User: What surface does this nanobody cover on its target, a bacterial RNA 2',3'-cyclic phosphodiesterase?

Target: MSLPCNPEGLRRLFLAVWPADAECRQLAELAANVAGRRRVRDANLHLTLVFLDATDAERLAAYETALAGLMVPTLVLILDRYGYWPRSRILWLGCSETPPALVDLVADLHRRLRGCGFSPEQRAFQAHVTLARNFPGPAPKQAPTASVHWPIEEVALVESLQGETGSYYRVVRSWPAGCSGG

Starting binder: DVQLVESGGGLVQPGGSLRLSCAASGFTFSDYFMSWFRQAPGKEREFIGAISGSGGNTYYAVSEKGRFTISRDNSKNTLYLQMNSLRPEDTAVYYCAARLFDPQDPGMDEKYYWGQGTLVTVSS

Predicted structure:
């Protein structure tokens, strides 16, 4: 018998960009084609920006204050390469060229969160969408049959929850992308 | 292959102090979110505190704030719990727990690995 889903009693939170229906369908089709039954559920497809992990109410309030006035850039992600992490056994879709605006956004998120005591892990940001877990590898040698062009509409604060059939996600709040002219 | 071995438990008088250790092996220690829990006879296992893979973020149950300090030494693959001002109510089996921490996969299953525990008895 495993312990309850959240034995620490802390919320598991992260900051992410979430696909609209059109991008979600494209991602889901790619995942189904390469991973079949091992693929991530359509509703769970996303790109994580910062993993906050365990968060109590005091930390959450501080994070929301630190993120007040966050400027989300207008940009389009182009997801066009497969990758595989053998230790995690994760098949993912990523960018051949990560937009500088996305890198800057993650840096701004880290700066704001450090200001309220969050210590980001030192691992370099790797823009990716998890397509499948427990994947035996290797990544497909062929590029995806079509690139996914994903306009970023907002950054979301999301809670990761455990249900009867695995992880599911709930958006806590969001910050819309601004106009680039000003 | 994940192995967690707690040590440092024993009999201690009320008001005393004790430092628990948890030796980890079989994995890359700094990749794991580490926690301490305890379980008194007839009670549910209760959360004490946790620490992020790098040690940069620590968390404590409200009831334990100020008396207990969690730390880790990644060069020694060891998690610590410093317990001060011990009370008879702190008598329990203390468990070290680990879960994989991947900051780029928040959908990772939260599988916990547990040590076998170390008994702390606080009694005059």

Advisor: It covers strands bearing aromatic and charged side chains, neighbouring loops and the edge of a helix. The binder's CDR3 reaches across target F51, W85 and R133, its CDR2 lies by target A54 and R59, and its framework meets target P7 and E8. Numbering is sequential along each chain. All structures and outcomes here are computed estimates, not measurements.

User: The first trial pairs binder mutations T28V and P103N. Is that variant tighter or looser than the start?

Advisor: Looser, by prediction. In CDR1, T28 has no steady partner, whereas valine rests against target R87. In CDR3, P103 packs against target F51 and E121, but asparagine only grazes R123, and the binder shifts. Neither mutation can be blamed alone.

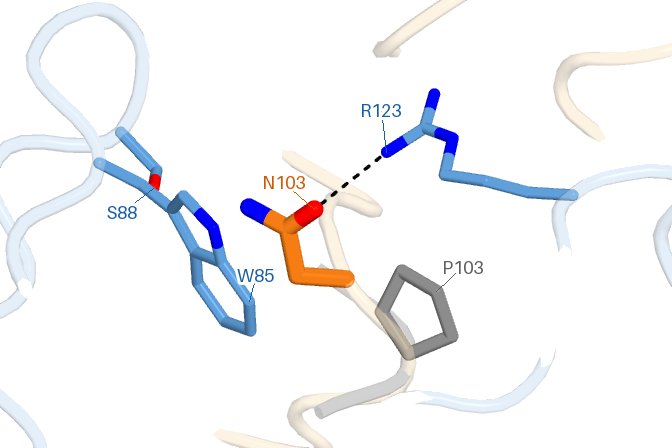
P103N near target W85, S88 and R123, with the old binder laid onto the new pose (old side chain gray, new orange, target residues blue). The close-ups each come from a single predicted structure, whose polar contacts are dashed; the text follows the consensus of the predictions, so the two can differ.

User: Is complex formation favoured or disfavoured by Q104Y?

Advisor: Favoured in the model, so Y104 is carried forward in the running best. Like glutamine, this CDR3 tyrosine touches target W85 and H128 and keeps a backbone hydrogen bond to H128. It also lies against target R123 and bonds to the backbone of A124. The larger, hydroxyl-tipped ring probably fills the site better.

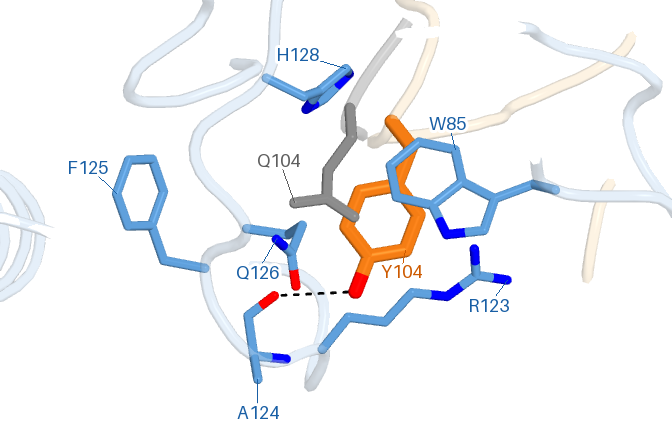
Q104Y among target W85, R123, A124 and H128.

User: With D31I, would binding suffer, improve or hold steady?

Advisor: It is predicted to suffer. D31 in CDR1 forms salt bridges with target R87 and R123, while isoleucine merely leans on R87. Nonpolar contact seems a poor substitute for a negative charge beside these arginines.

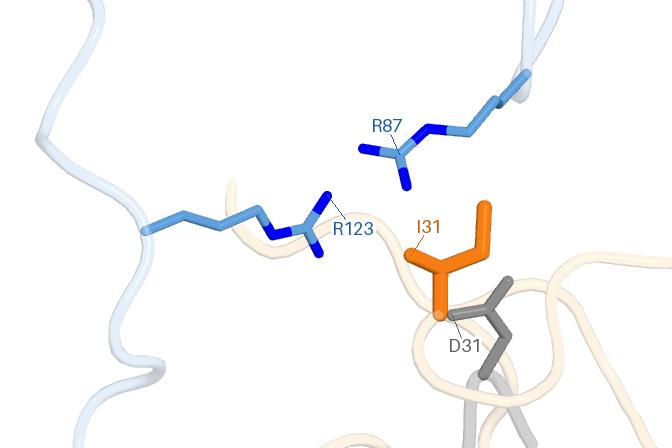
D31I beside target R87 and R123.

User: What does P103Y do to the strength of the complex?

Advisor: It greatly weakens the modelled complex. Tyrosine keeps proline's contact with target R123 and adds a hydrogen bond to its backbone, but the binder moves, and its F33 and S35 lose target E8. Bulk or lost proline rigidity could be responsible.

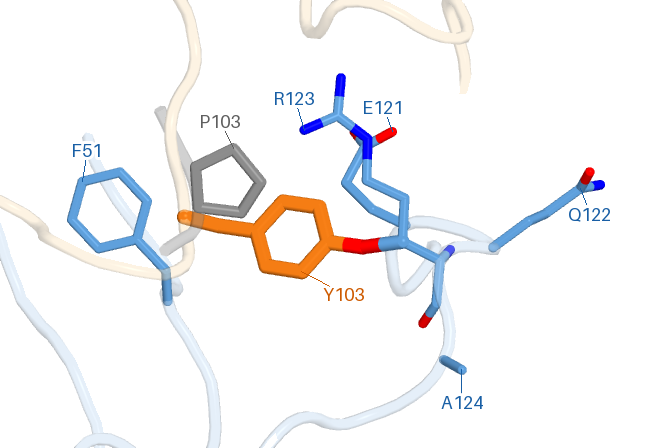
P103Y with target F51, E121 and R123.

User: Relative to the running best, is P103A tighter or looser?

Advisor: Much looser, by prediction. Alanine gives up target R123 and only brushes T48 and F51, while contacts with target E8 again fall away. Since small and large replacements both fare badly, proline's ring probably matters for shaping CDR3.

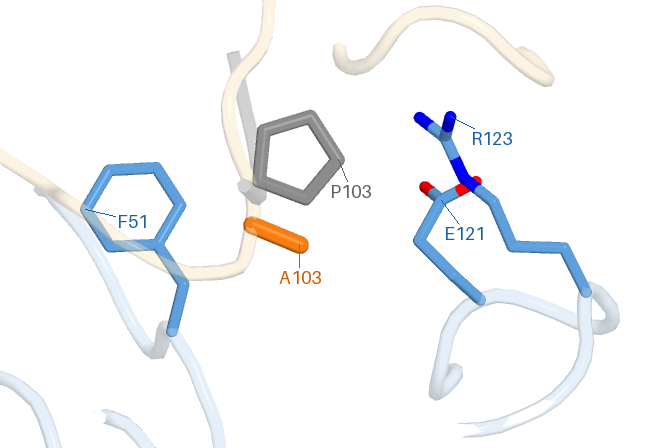
P103A with target F51, E121 and R123.

User: Do S54Y and Y112F together favour or disfavour the complex?

Advisor: They disfavour it in the model. S54 in CDR2 hydrogen-bonds to target E121, which tyrosine hardly reaches. In CDR3, F112 still sits against target P7 and E8 but lacks the hydroxyl that bonds to E8. Either lost bond could account for the decline.

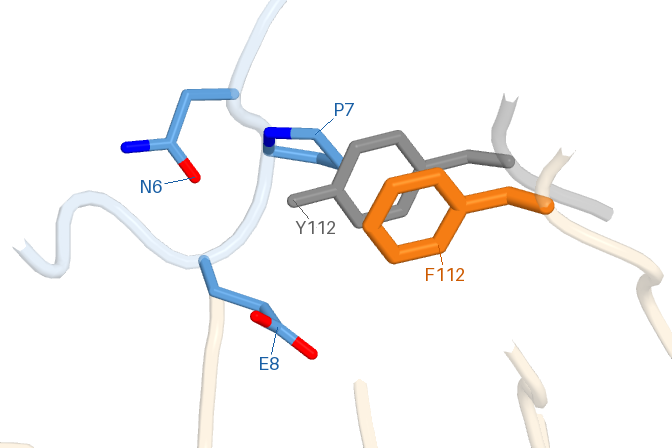
Y112F beside target N6, P7 and E8.

User: If Y59W were made, how would binding fare?

Advisor: It is expected to suffer badly. Yet tryptophan at this CDR2 position keeps tyrosine's packing against target L10, A54 and R59, and its hydrogen bond to the A54 backbone. The contacts do not explain the loss.

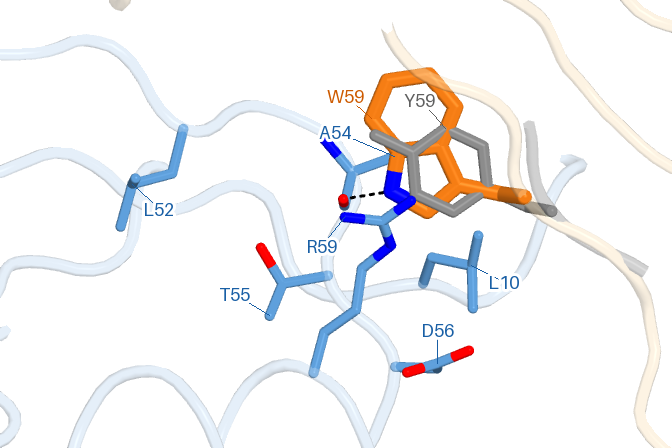
Y59W among target L10, A54 and R59.

User: What do Y59S and Y104F do to the complex?

Advisor: They weaken it, by prediction. Serine retains only packing against target A54. Phenylalanine still meets target W85 and R123 and adds Q126, but loses H128 and the bond to A124. The binder also shifts, and this trial cannot apportion the cost.

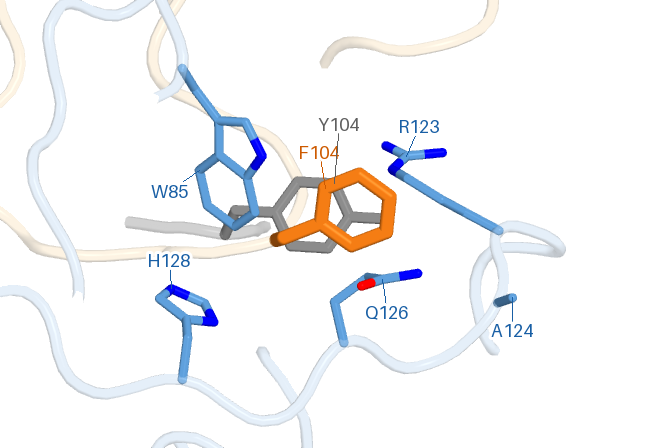
Y104F among target W85, R123, A124, Q126 and H128.

User: Is Y59S alone tighter or looser than the running best?

Advisor: Looser in the model, so it is harmful even without Y104F. Serine again loses target L10, R59 and the bond to the A54 backbone, and the binder shifts. It seems too short to span this patch.

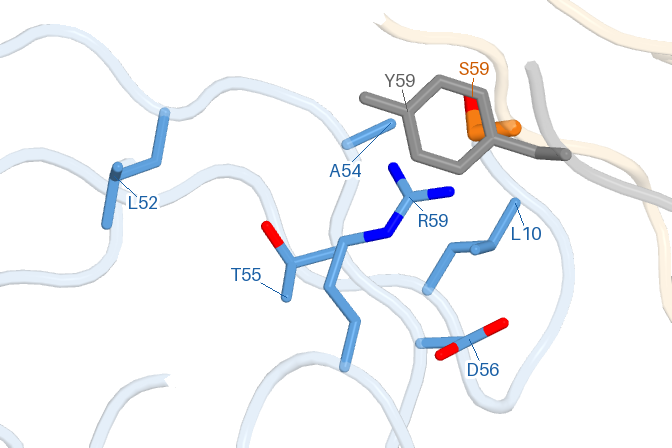
Y59S among target L10, A54 and R59.

User: Is complex formation favoured or disfavoured by S35V?

Advisor: Strongly disfavoured, as computed. S35 in CDR1 hydrogen-bonds to target E8, whereas valine has no hydroxyl and makes no lasting contact. Binder F33 and Y112 also stop packing against E8, suggesting that serine holds the glutamate in place for its neighbours.

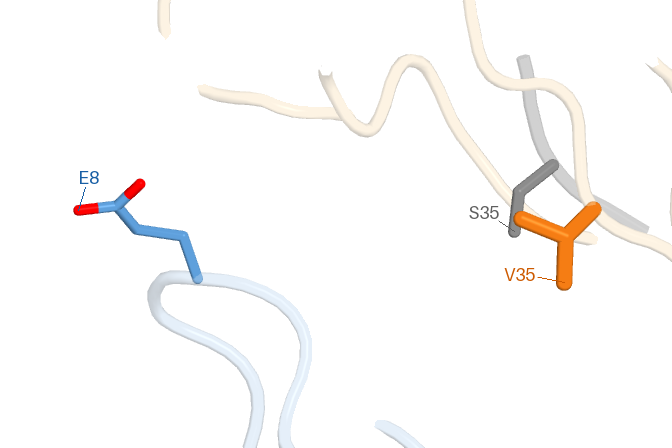
S35V beside target E8.

User: With D105G, would binding improve, suffer or hold steady?

Advisor: Predicted binding suffers greatly. D105 in CDR3 rests on target I90 and forms a salt bridge with R133, and glycine only skims them. Neighbouring binder residues lose contacts too, so added loop flexibility may compound the missing charge.

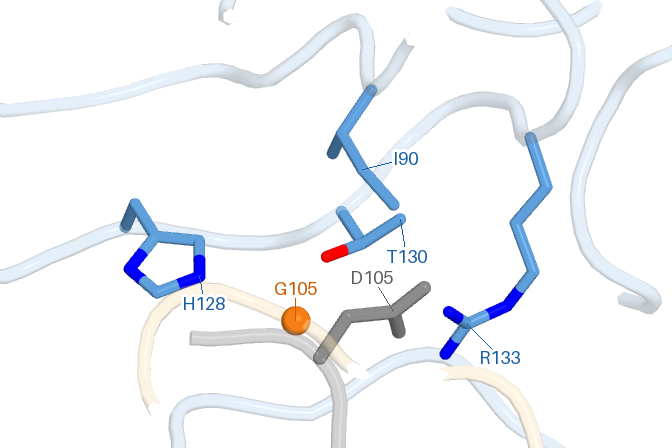
D105G near target I90, H128, T130 and R133.

User: What do Y59I and Y104R do to the strength of the complex?

Advisor: They strengthen it in the model, and both enter the running best. Isoleucine loses the hydrogen bond to target A54 but keeps tyrosine's packing partners and adds T55 and D56. Arginine keeps target W85 and the backbone bond to H128, though it loses the A124 bond and sits near the like-charged R123. Binder P106 gains backbone bonds to target R12 and S160. The gains apparently outweigh the costs, but neither mutation earns separate credit.

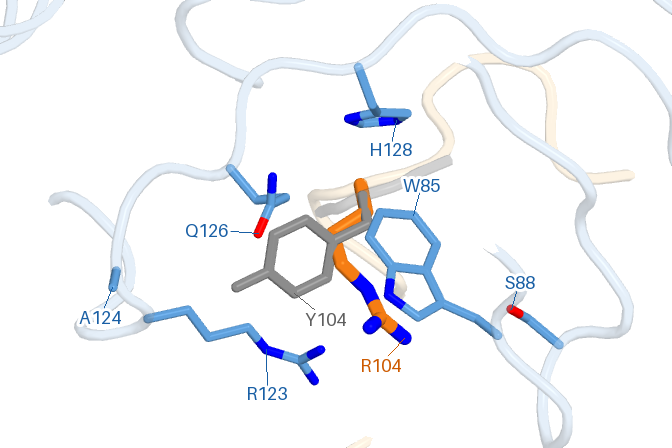
Y104R among target W85, R123, A124 and H128.

User: Against that design, is F101S tighter or looser?

Advisor: Tighter, by prediction, so S101 joins the running best. F101 in CDR3 lies against target F51, D53 and E121, while serine instead hydrogen-bonds to D53. A small hydroxyl plausibly suits this acidic spot better than a nonpolar ring, although other CDR3 contacts rearrange too.

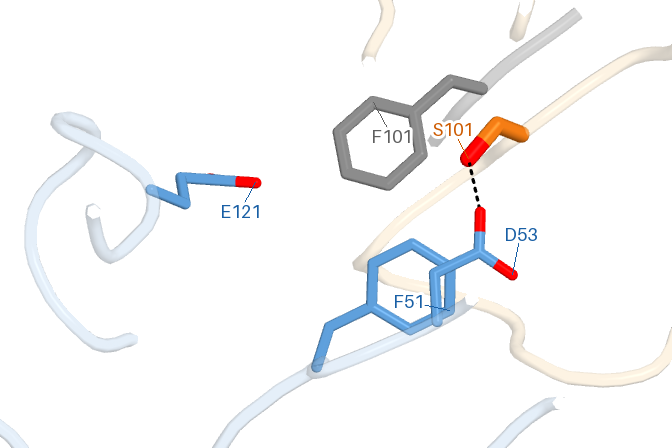
F101S beside target F51, D53 and E121.

User: Do I59R and R99E favour or disfavour complex formation?

Advisor: They strongly disfavour it in the prediction, which gives no reliable arrangement from which to read new contacts. In the running best, I59 touches target L10, T55 and D56, and R99 in CDR3 forms a salt bridge with target D53. Glutamate could repel that aspartate, but the two mutations' effects cannot be separated.

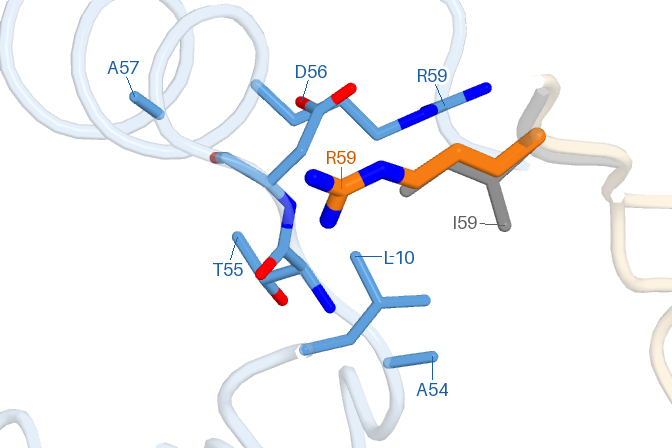
I59R near target L10, T55, D56 and R59, with the variant laid onto the earlier design's pose.

User: If G56R and R104Y were made, how would binding fare?

Advisor: It is expected to hold about steady, and the running best stays. G56 in CDR2 scarcely meets target S119, whereas arginine packs there and bonds to the backbone of target P120. Tyrosine at 104 restores the bond to target A124 and removes a positive charge near R87 and R123, but loses packing against R123. The new bonds bring no clear net gain.

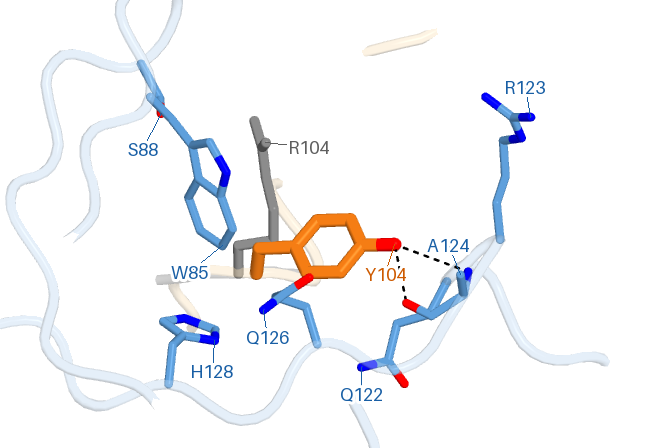
R104Y among target W85, Q122, R123, A124 and H128.

User: What does R99S do to the strength of the complex?

Advisor: It weakens the predicted complex severely, leaving no trustworthy placement for the binder. R99 packs against target R12, despite their like charges, and pairs with D53. Serine has neither the reach nor the charge, so losing that salt bridge is a likely cause.

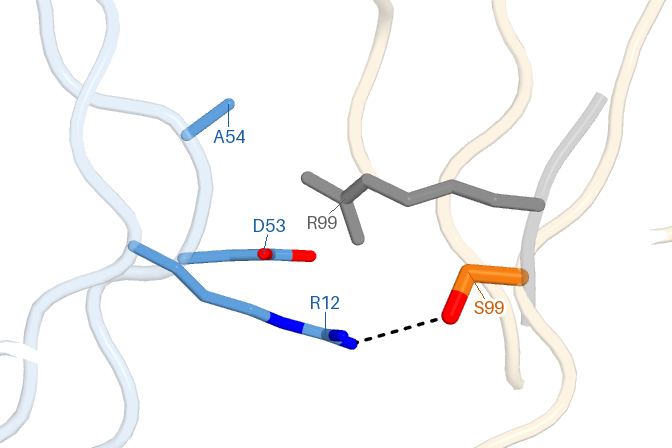
R99S near target R12, D53 and A54.

User: Which design ranks best overall?

Advisor: The one carrying Y59I, F101S and Q104R relative to the start. It is predicted to bind far better than the start, with a confidently modelled interface.

Final binder: DVQLVESGGGLVQPGGSLRLSCAASGFTFSDYFMSWFRQAPGKEREFIGAISGSGGNTIYAVSEKGRFTISRDNSKNTLYLQMNSLRPEDTAVYYCAARLSDPRDPGMDEKYYWGQGTLVTVSS

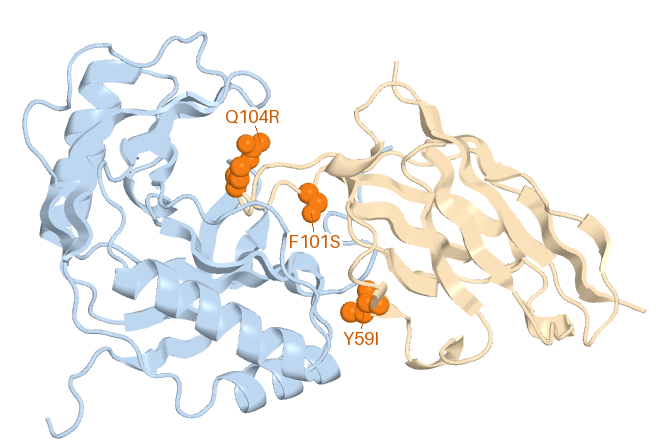
The final complex, with the target pale blue, the binder pale orange and the side chains that differ from the start as orange spheres.

User: What does this target want from a binder?

Advisor: The predictions favour complementary charges: binder D31 by target R87, R99 by target D53, and D105 by target R133. They favour small hydroxyls at binder 35 and 101, facing target E8 and D53, and proline at binder 103.

Binder 59 does best as isoleucine, tested only alongside R104, and tyrosine there outperforms serine and tryptophan. Binder 104 accommodates a large side chain, tyrosine or arginine, against target W85 and H128.

The predictions argue against removing those salt bridges, replacing the proline, or giving up the hydroxyl at binder 35, or those at 54 and 112 together.